User: What chemical problem does this site on the DUF4286 family protein from Chloroflexota bacterium pose for a 67-residue minibinder?

The target sequence is MAEQTRPRGKYWCIVRVDFTEPGLEEEFNDWYTNEHIPELLRRPGIYHAWRLSVEPAIASIGESGPKYLAVWEIEDPSAFDTEAFKRPPKWGGRWQPYIANWTRVFYRVQANVERPEDA

The starting binder is SPLVSPADEAIARDPGATFDEKQEVLRRGYERLLALEEATGDPKNPEVLSFERQYEELLSYVPDTSV

In silico complex, binder last:
């Protein structure tokens, strides 16, 4: 039986942040994974997400930070053009004051190559 | 009563200030708002509501970092 394939996005949106309040960091990460990601994946044009943190046991080559990285696999950047993204983050904004070194970059997917099943 | 100092308000409004400099103003304002909420125990207290409006204005000077 063939597995149902999910839509593949033409862009990855890479968001990187540090978090500046250690006493809230676990709660922030739990919110991100358990509330934020599922909420955004219900919206049109947002197909997959990864949430990553820097591995401290492995020395980085080049610039190592920020500590956290989210990948949003999207149809195109207009996926973030809703009214919710244009207003102050009052509804989830309890975390906003504790974000530092935030960057957001859109990458166009140039190739998506999977490991062959018989490798 | 202002939520943040006049110097901090100037930073928040300054298009030349960095994102992180504006985030520090937000953090200071938010912590003061939370302290007032705790001290009054009443989310409908007029001073709390005033601080909330000022905090929402500060938020308007930075991008939403949730994405």
């Amino acid at each position: 039986m063939a597995e149902q394939t999910r839509p593949r996005g033409k862009y990855w949106c890479i968001v990187r942040v540090d978090f500046t309040e250690p006493g809230l960091e676990e709660e922030f990460n739990d919110w991100y994974t358990n509330e934020h990601i599922p909420e955004l994946l219900r919206r049109p044009g947002i197909y997959h997400a990864w949430r990553l943190s820097v591995e401290p046991a492995i020395a980085s080559i080049g610039e190592s930070g920020p500590k956290y990285l989210a990948v949003w696999e999207i149809e195109d950047p207009s996926a973030f053009d809703t009214e919710a993204f244009k207003r102050p983050p009052k509804w989830g904004g309890r975390w906003q004051p504790y974000i530092a070194n935030w960057t957001r970059v859109f990458y166009r997917v140039q190739a998506n190559v999977e490991r062959p099943e018989d490798a | 009563s202002p939520l943040v100092s006049p110097a901090d308000e100037a930073i928040a409004r300054d298009p030349g200030a960095t994102f992180d400099e504006k985030q520090e103003v937000l953090r200071r304002g938010y912590e003061r708002l939370l302290a007032l909420e705790e001290a009054t125990g009443d989310p409908k207290n007029p001073e709390v509501l005033s601080f909330e409006r000022q905090y929402e204005e500060l938020l308007s000077y930075v991008p939403d970092t949730s994405v």

Reply: The site is largely loop, mixing aromatic rings and proline with polar side chains and exposed backbone. A binder has to cover the greasy parts while replacing the water that hydrogen-bonds to the rest. All structures and outcomes here are computed, and none has been checked by experiment.

User: Binder F19, in helix 2, rests against target W102. Does F to R at position 19 lose or gain predicted affinity relative to the starting design?

Reply: It loses heavily, and no reliable bound arrangement emerges. A flexible, charged side chain probably substitutes poorly for a ring beside tryptophan.

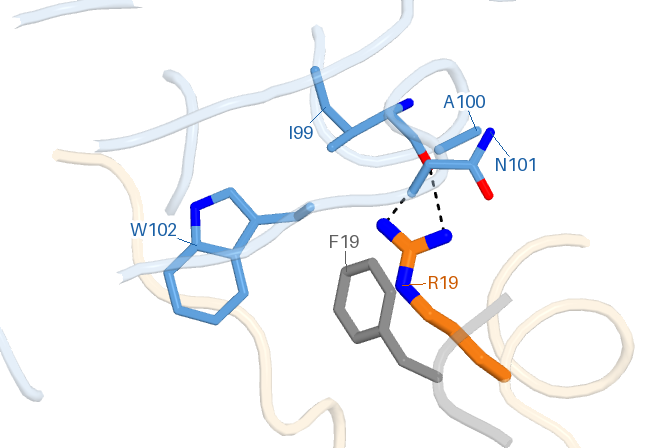
F to R at position 19 near target I99, A100, N101 and W102, with the old side chain gray, the new one orange and target residues blue. Here and below, any dashes link polar atoms that lie close in one sampled model; only those that persist from model to model count as bonds in the text.

User: Binder S50, in helix 3, has no lasting target contact. Which way does predicted affinity move with S to A at position 50?

Reply: It stays about level. Alanine also sits clear of the target, so the hydroxyl seems unimportant. The starting design remains the running best.

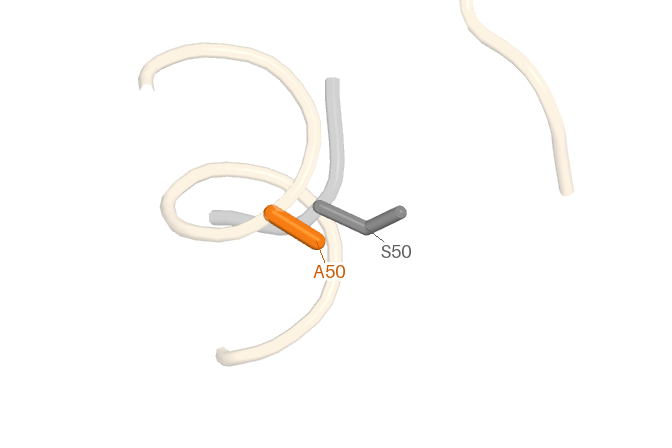
S to A at position 50, with no target residue close enough to draw.

User: Binder loop residue P63 lies against target W102, and its backbone hydrogen-bonds to target Q96. Is the binder improved by P to Y at position 63?

Reply: It appears not; predicted binding worsens sharply, with no dependable placement. Proline's rigidity may hold the loop in shape for those contacts.

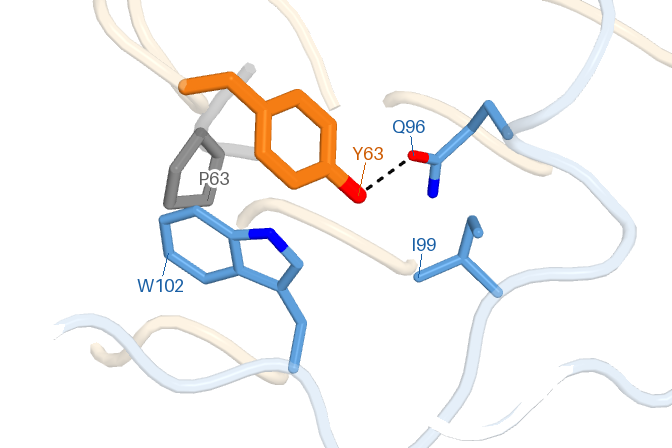
P to Y at position 63, near target Q96, I99 and W102.

User: Binder Q23, in helix 2, hydrogen-bonds to the backbone of target Q96 and I99. Would Q to M at position 23 be a gain or a loss?

Reply: A large predicted loss, leaving the binding geometry uncertain. Methionine is similar in size but lacks the amide, so those backbone groups presumably go unpartnered.

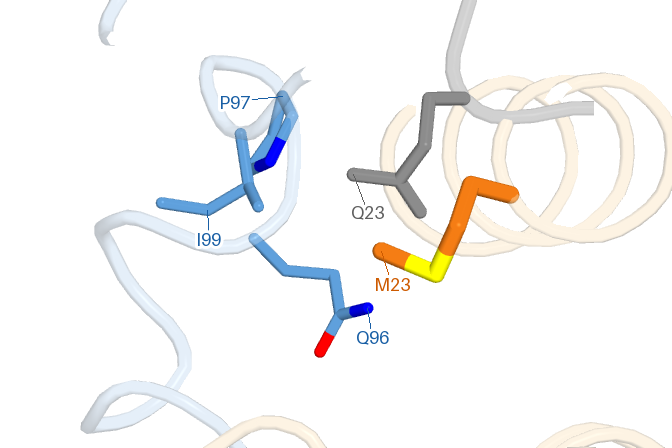
Q to M at position 23, near target Q96, P97 and I99.

User: Binder R27, in helix 2, touches target Y98, while loop residue S66 touches target H36 and hydrogen-bonds to it through its backbone. With R to K at position 27 and S to T at position 66, would binding be weaker or stronger?

Reply: Much stronger, by prediction, and this variant becomes the running best. K27 forms a salt bridge with target E21 and lies along P97 and Y98, while T66 keeps serine's contacts. Binder F19 and L26 also pick up target I99 and Q96, respectively. The salt bridge is a plausible cause, but neither replacement is tested alone.

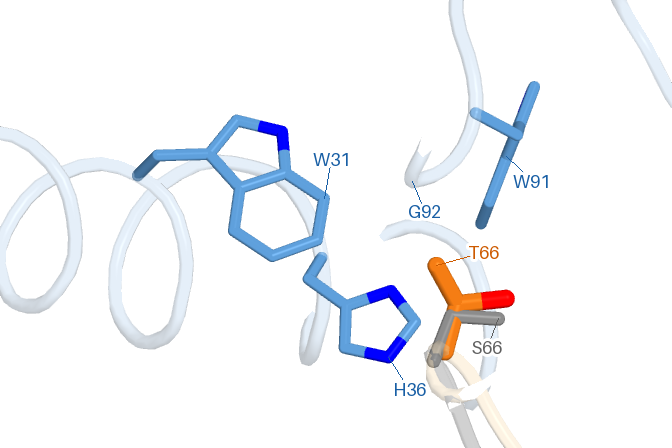
S to T at position 66, near target W31, H36, W91 and G92.

User: Binder F19 now touches target I99 and W102. If F to H at position 19 were the only difference from the running best, would binding remain the same?

Reply: No, it is predicted to fall steeply. Histidine holds no lasting contact, and binder D20 loses its hydrogen bond to target N101. A smaller, more polar ring seems ill suited to this greasy patch.

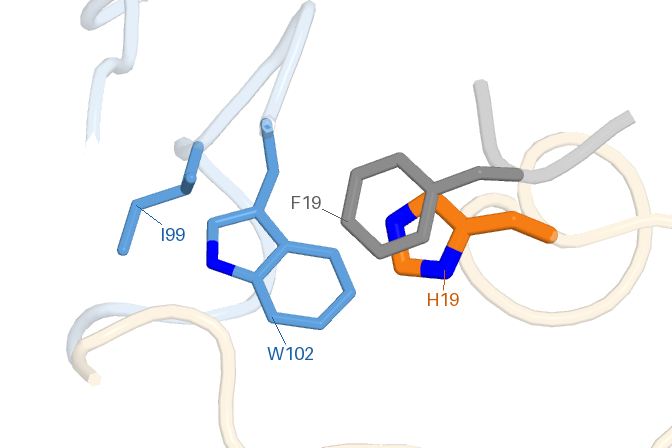
F to H at position 19, near target I99 and W102.

User: Binder Q23 now bonds to the side chain of target Q96 as well as the Q96 and I99 backbone. Does Q to N at position 23 lose or gain affinity?

Reply: It loses a great deal in the prediction. Asparagine keeps the backbone bonds but merely touches the Q96 side chain. Glutamine's extra reach apparently matters along with its amide.

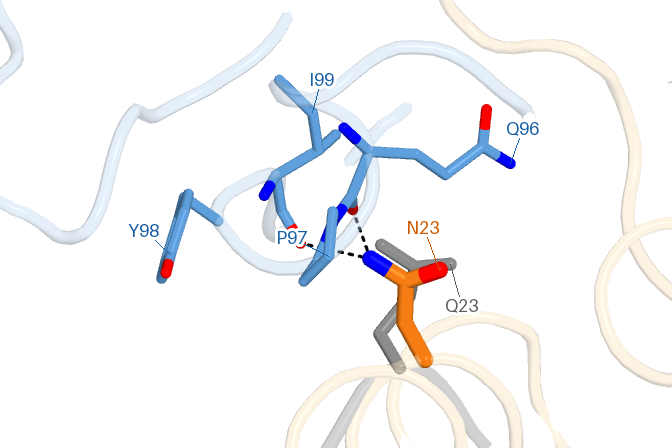
Q to N at position 23, near target Q96, P97, Y98 and I99.

User: Binder E56, in helix 3, grazes target P89, and loop residue D64 touches target R87. Where does predicted affinity go with E to R at position 56 and D to M at position 64?

Reply: Far downward. Both new side chains lie against target P88. Removing two acids and adding a base near target R87 may be electrostatically unfavorable, though their effects cannot be separated.

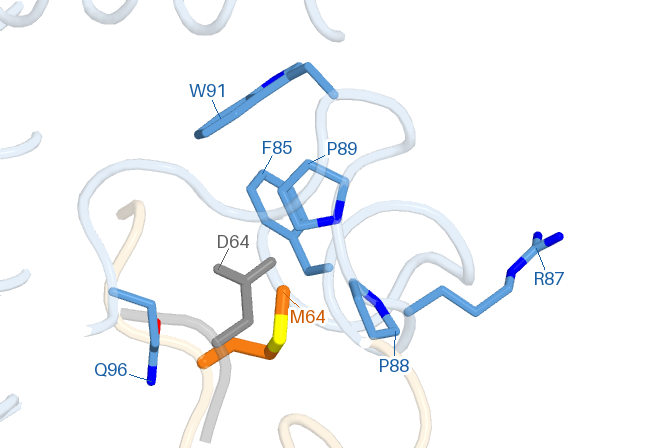
D to M at position 64, near target F85, R87, P88, P89, W91 and Q96.

User: Binder L26, in helix 2, sits against target Q96 and P97, and E56 skims P89. Do L to I at position 26 and E to Y at position 56 improve the binder?

Reply: It appears not; predicted binding is much worse. Y56 reaches target P88, but I26 loses P97, and the backbones of binder P63 and T65 lose their bonds to Q96. Either replacement could be disturbing the fit around Q96.

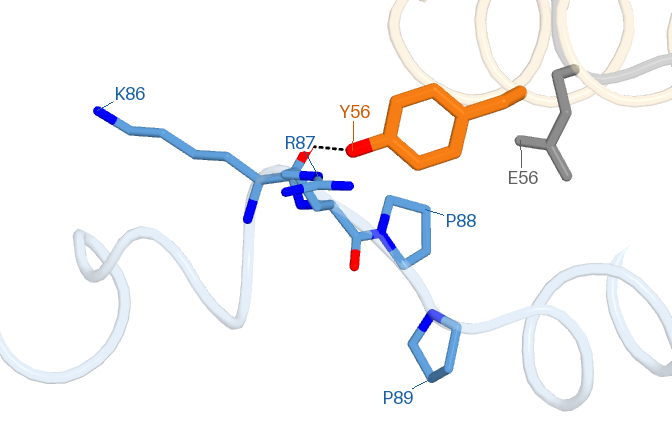
E to Y at position 56, near target K86, R87, P88 and P89.

User: Binder D20, in helix 2, hydrogen-bonds to the backbone of target N101. Would D to L at position 20 be a gain or a loss?

Reply: A large computed loss. Leucine finds no stable contact, and binder F19 slips off target I99. This position likely needs a polar group to meet the backbone.

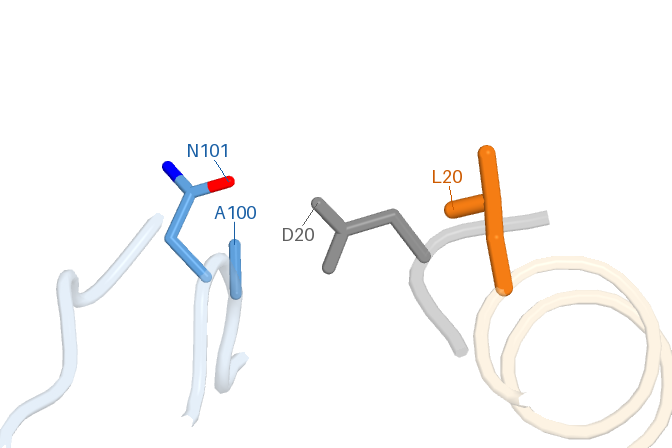
D to L at position 20, near target A100 and N101.

User: In the running best, binder F19 covers target I99 and W102. Would F to R at position 19 bind weaker or stronger in this background?

Reply: Far weaker, the prediction says. Arginine touches W102 but not I99, the binder shifts, and hydrogen bonds from binder D20 and P63 disappear. Phenylalanine may help seat the surrounding interface.

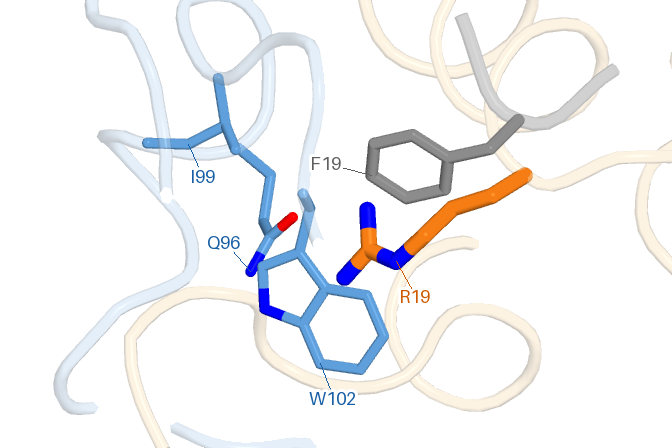
F to R at position 19, near target Q96, I99 and W102.

User: Binder L26 contacts target Q96 and P97. With only L to Q at position 26, would binding remain the same?

Reply: No, it is expected to drop greatly, and no trustworthy complex results. A polar amide probably fits the proline ring less well than leucine does.

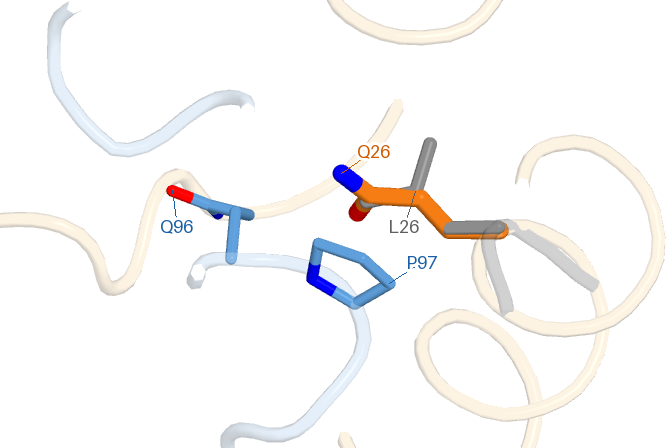
L to Q at position 26, overlaid on the running best's pose near target Q96 and P97.

User: Binder E56 brushes target P89, and loop residue V62 brushes R87 and Q96. Does the variant with E to M at position 56 and V to I at position 62 lose or gain affinity?

Reply: It loses substantially in the prediction. M56 meets target P88 and G92, and I62 only skims Q96, while binder Q23 and T65 each lose a hydrogen bond to Q96. The added packing seems not to repay those losses, whichever replacement causes them.

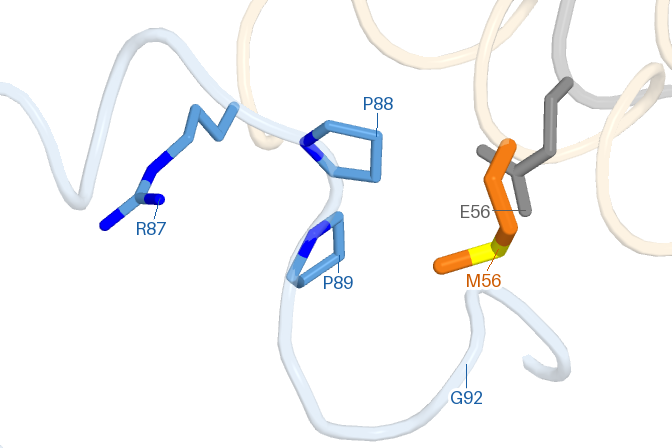
E to M at position 56, near target R87, P88, P89 and G92.

User: Binder F19 and loop residue T65 both touch target I99 and W102, and T65 hydrogen-bonds to Q96 and W102. Which way does predicted affinity move with F to Y at position 19 and T to I at position 65?

Reply: Steeply downward, with no credible docking. Isoleucine lacks threonine's hydroxyl, and tyrosine adds one beside a greasy patch; either could be responsible.

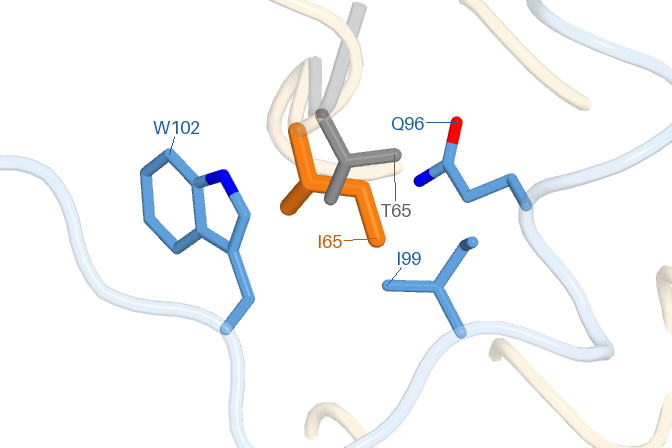
T to I at position 65, near target Q96, I99 and W102.

User: Binder F51, in helix 3, makes no persistent target contact. Is the binder improved by F to L at position 51?

Reply: It appears so; predicted binding improves, making this the running best. Leucine is also away from the target, so the contacts do not explain the gain.

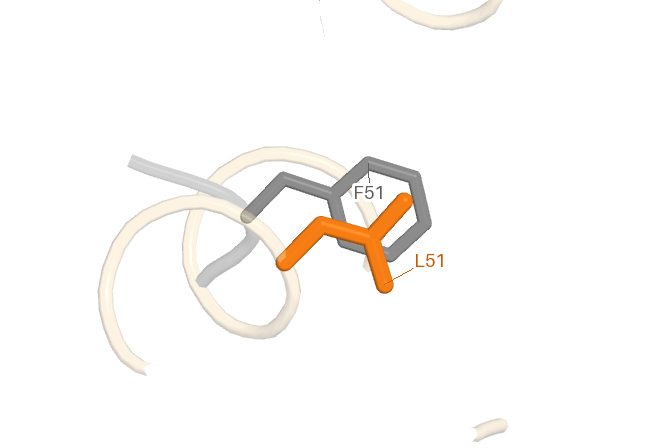
F to L at position 51, with no target residue close enough to draw.

User: Binder D20 now touches target A100 while bonding to the N101 backbone. Would D to N at position 20 be a gain or a loss?

Reply: A predicted gain, and it is carried forward. Asparagine keeps both contacts and adds packing and a hydrogen bond with the N101 side chain, while binder F19 reaches A100. An amide can donate as well as accept hydrogen bonds, which probably helps here.

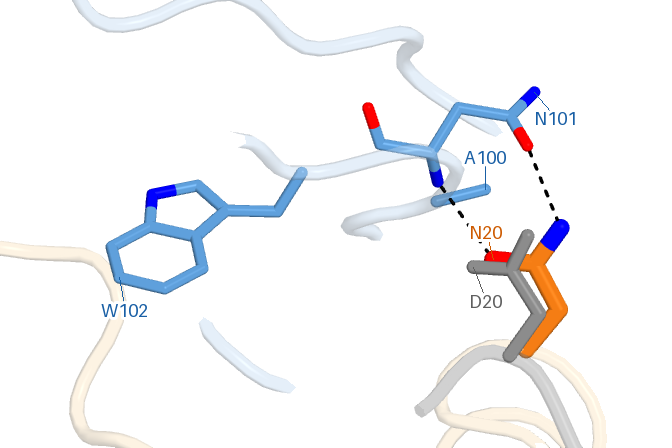
D to N at position 20, near target A100, N101 and W102.

User: Binder L33, in helix 2, leans on target W91. Would L to K at position 33 bind weaker or stronger than the running best?

Reply: Weaker, by prediction. Lysine fails to hold W91, binder Y30 and E37 lose it too, and the salt bridge from E37 to target K90 disappears. Leucine likely helps form a hydrophobic seat for the tryptophan.

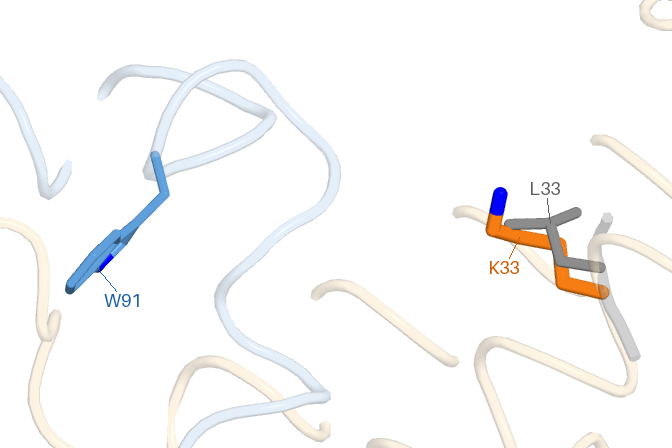
L to K at position 33, near target W91.

User: Binder Q23 still bonds to target Q96 and I99. With only Q to E at position 23, would binding remain the same?

Reply: No, it is predicted to decrease sharply, with no settled binding mode. Glutamate has the reach, but it is charged and cannot donate hydrogen bonds, so it probably clashes with backbone carbonyls.

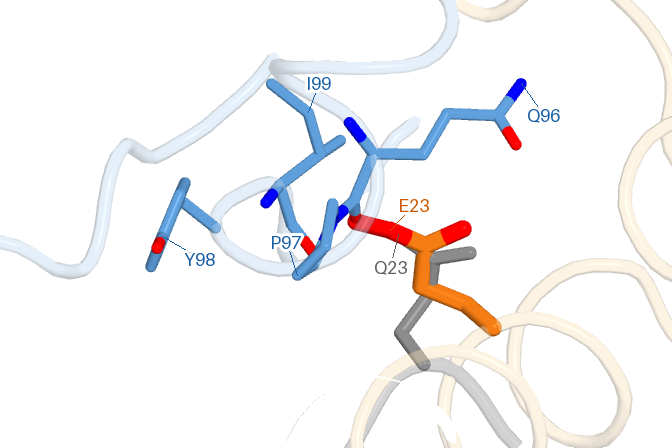
Q to E at position 23, near target Q96, P97, Y98 and I99.

User: Binder L26 still rests on target Q96 and P97. Does L to Y at position 26 lose or gain affinity?

Reply: It loses markedly in the prediction. Tyrosine keeps no regular contact, and binder K27 loses a backbone bond to target T20, as E37 does its salt bridge to target K90. The ring may be too bulky for this spot.

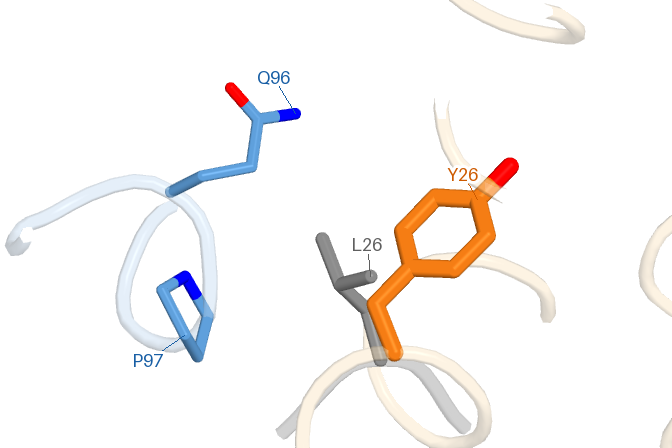
L to Y at position 26, near target Q96 and P97.

User: Which design is best overall, and what does this target want from a binder?

Reply: The best combines D to N at position 20, R to K at position 27, F to L at position 51 and S to T at position 66. It is predicted to bind far better than the start, with a well-defined interface.

Its sequence is SPLVSPADEAIARDPGATFNEKQEVLKRGYERLLALEEATGDPKNPEVLSLERQYEELLSYVPDTTV

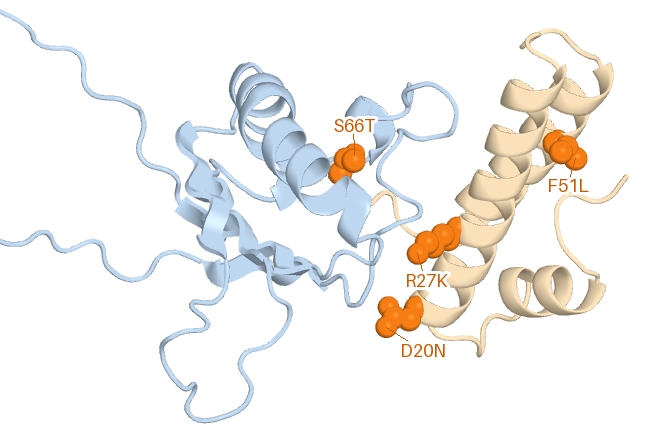
The final complex, with the target pale blue, the binder pale orange and side chains that differ from the start as orange spheres.

The predictions favor a binder whose helix 2 follows the target loop from Q96 to W102. That calls for phenylalanine at position 19 against I99 and W102, asparagine at 20 for N101, glutamine at 23 for Q96 and the I99 backbone, and leucine at 26 against P97. Lysine at 27 pairs with target E21, though its benefit is seen only together with T66.

They also favor hydrophobic cover for target W91, including binder L33, and a tail that keeps P63 and T65 beside target Q96 and W102. Leucine at 51 helps without touching the target.

They disfavor charged or polar side chains at the hydrophobic positions, extra bulk at 26 or 63, a greasy residue at 20, and changes to the length or amide at 23. Every variant replacing E56 also fares badly, though each carries a second replacement.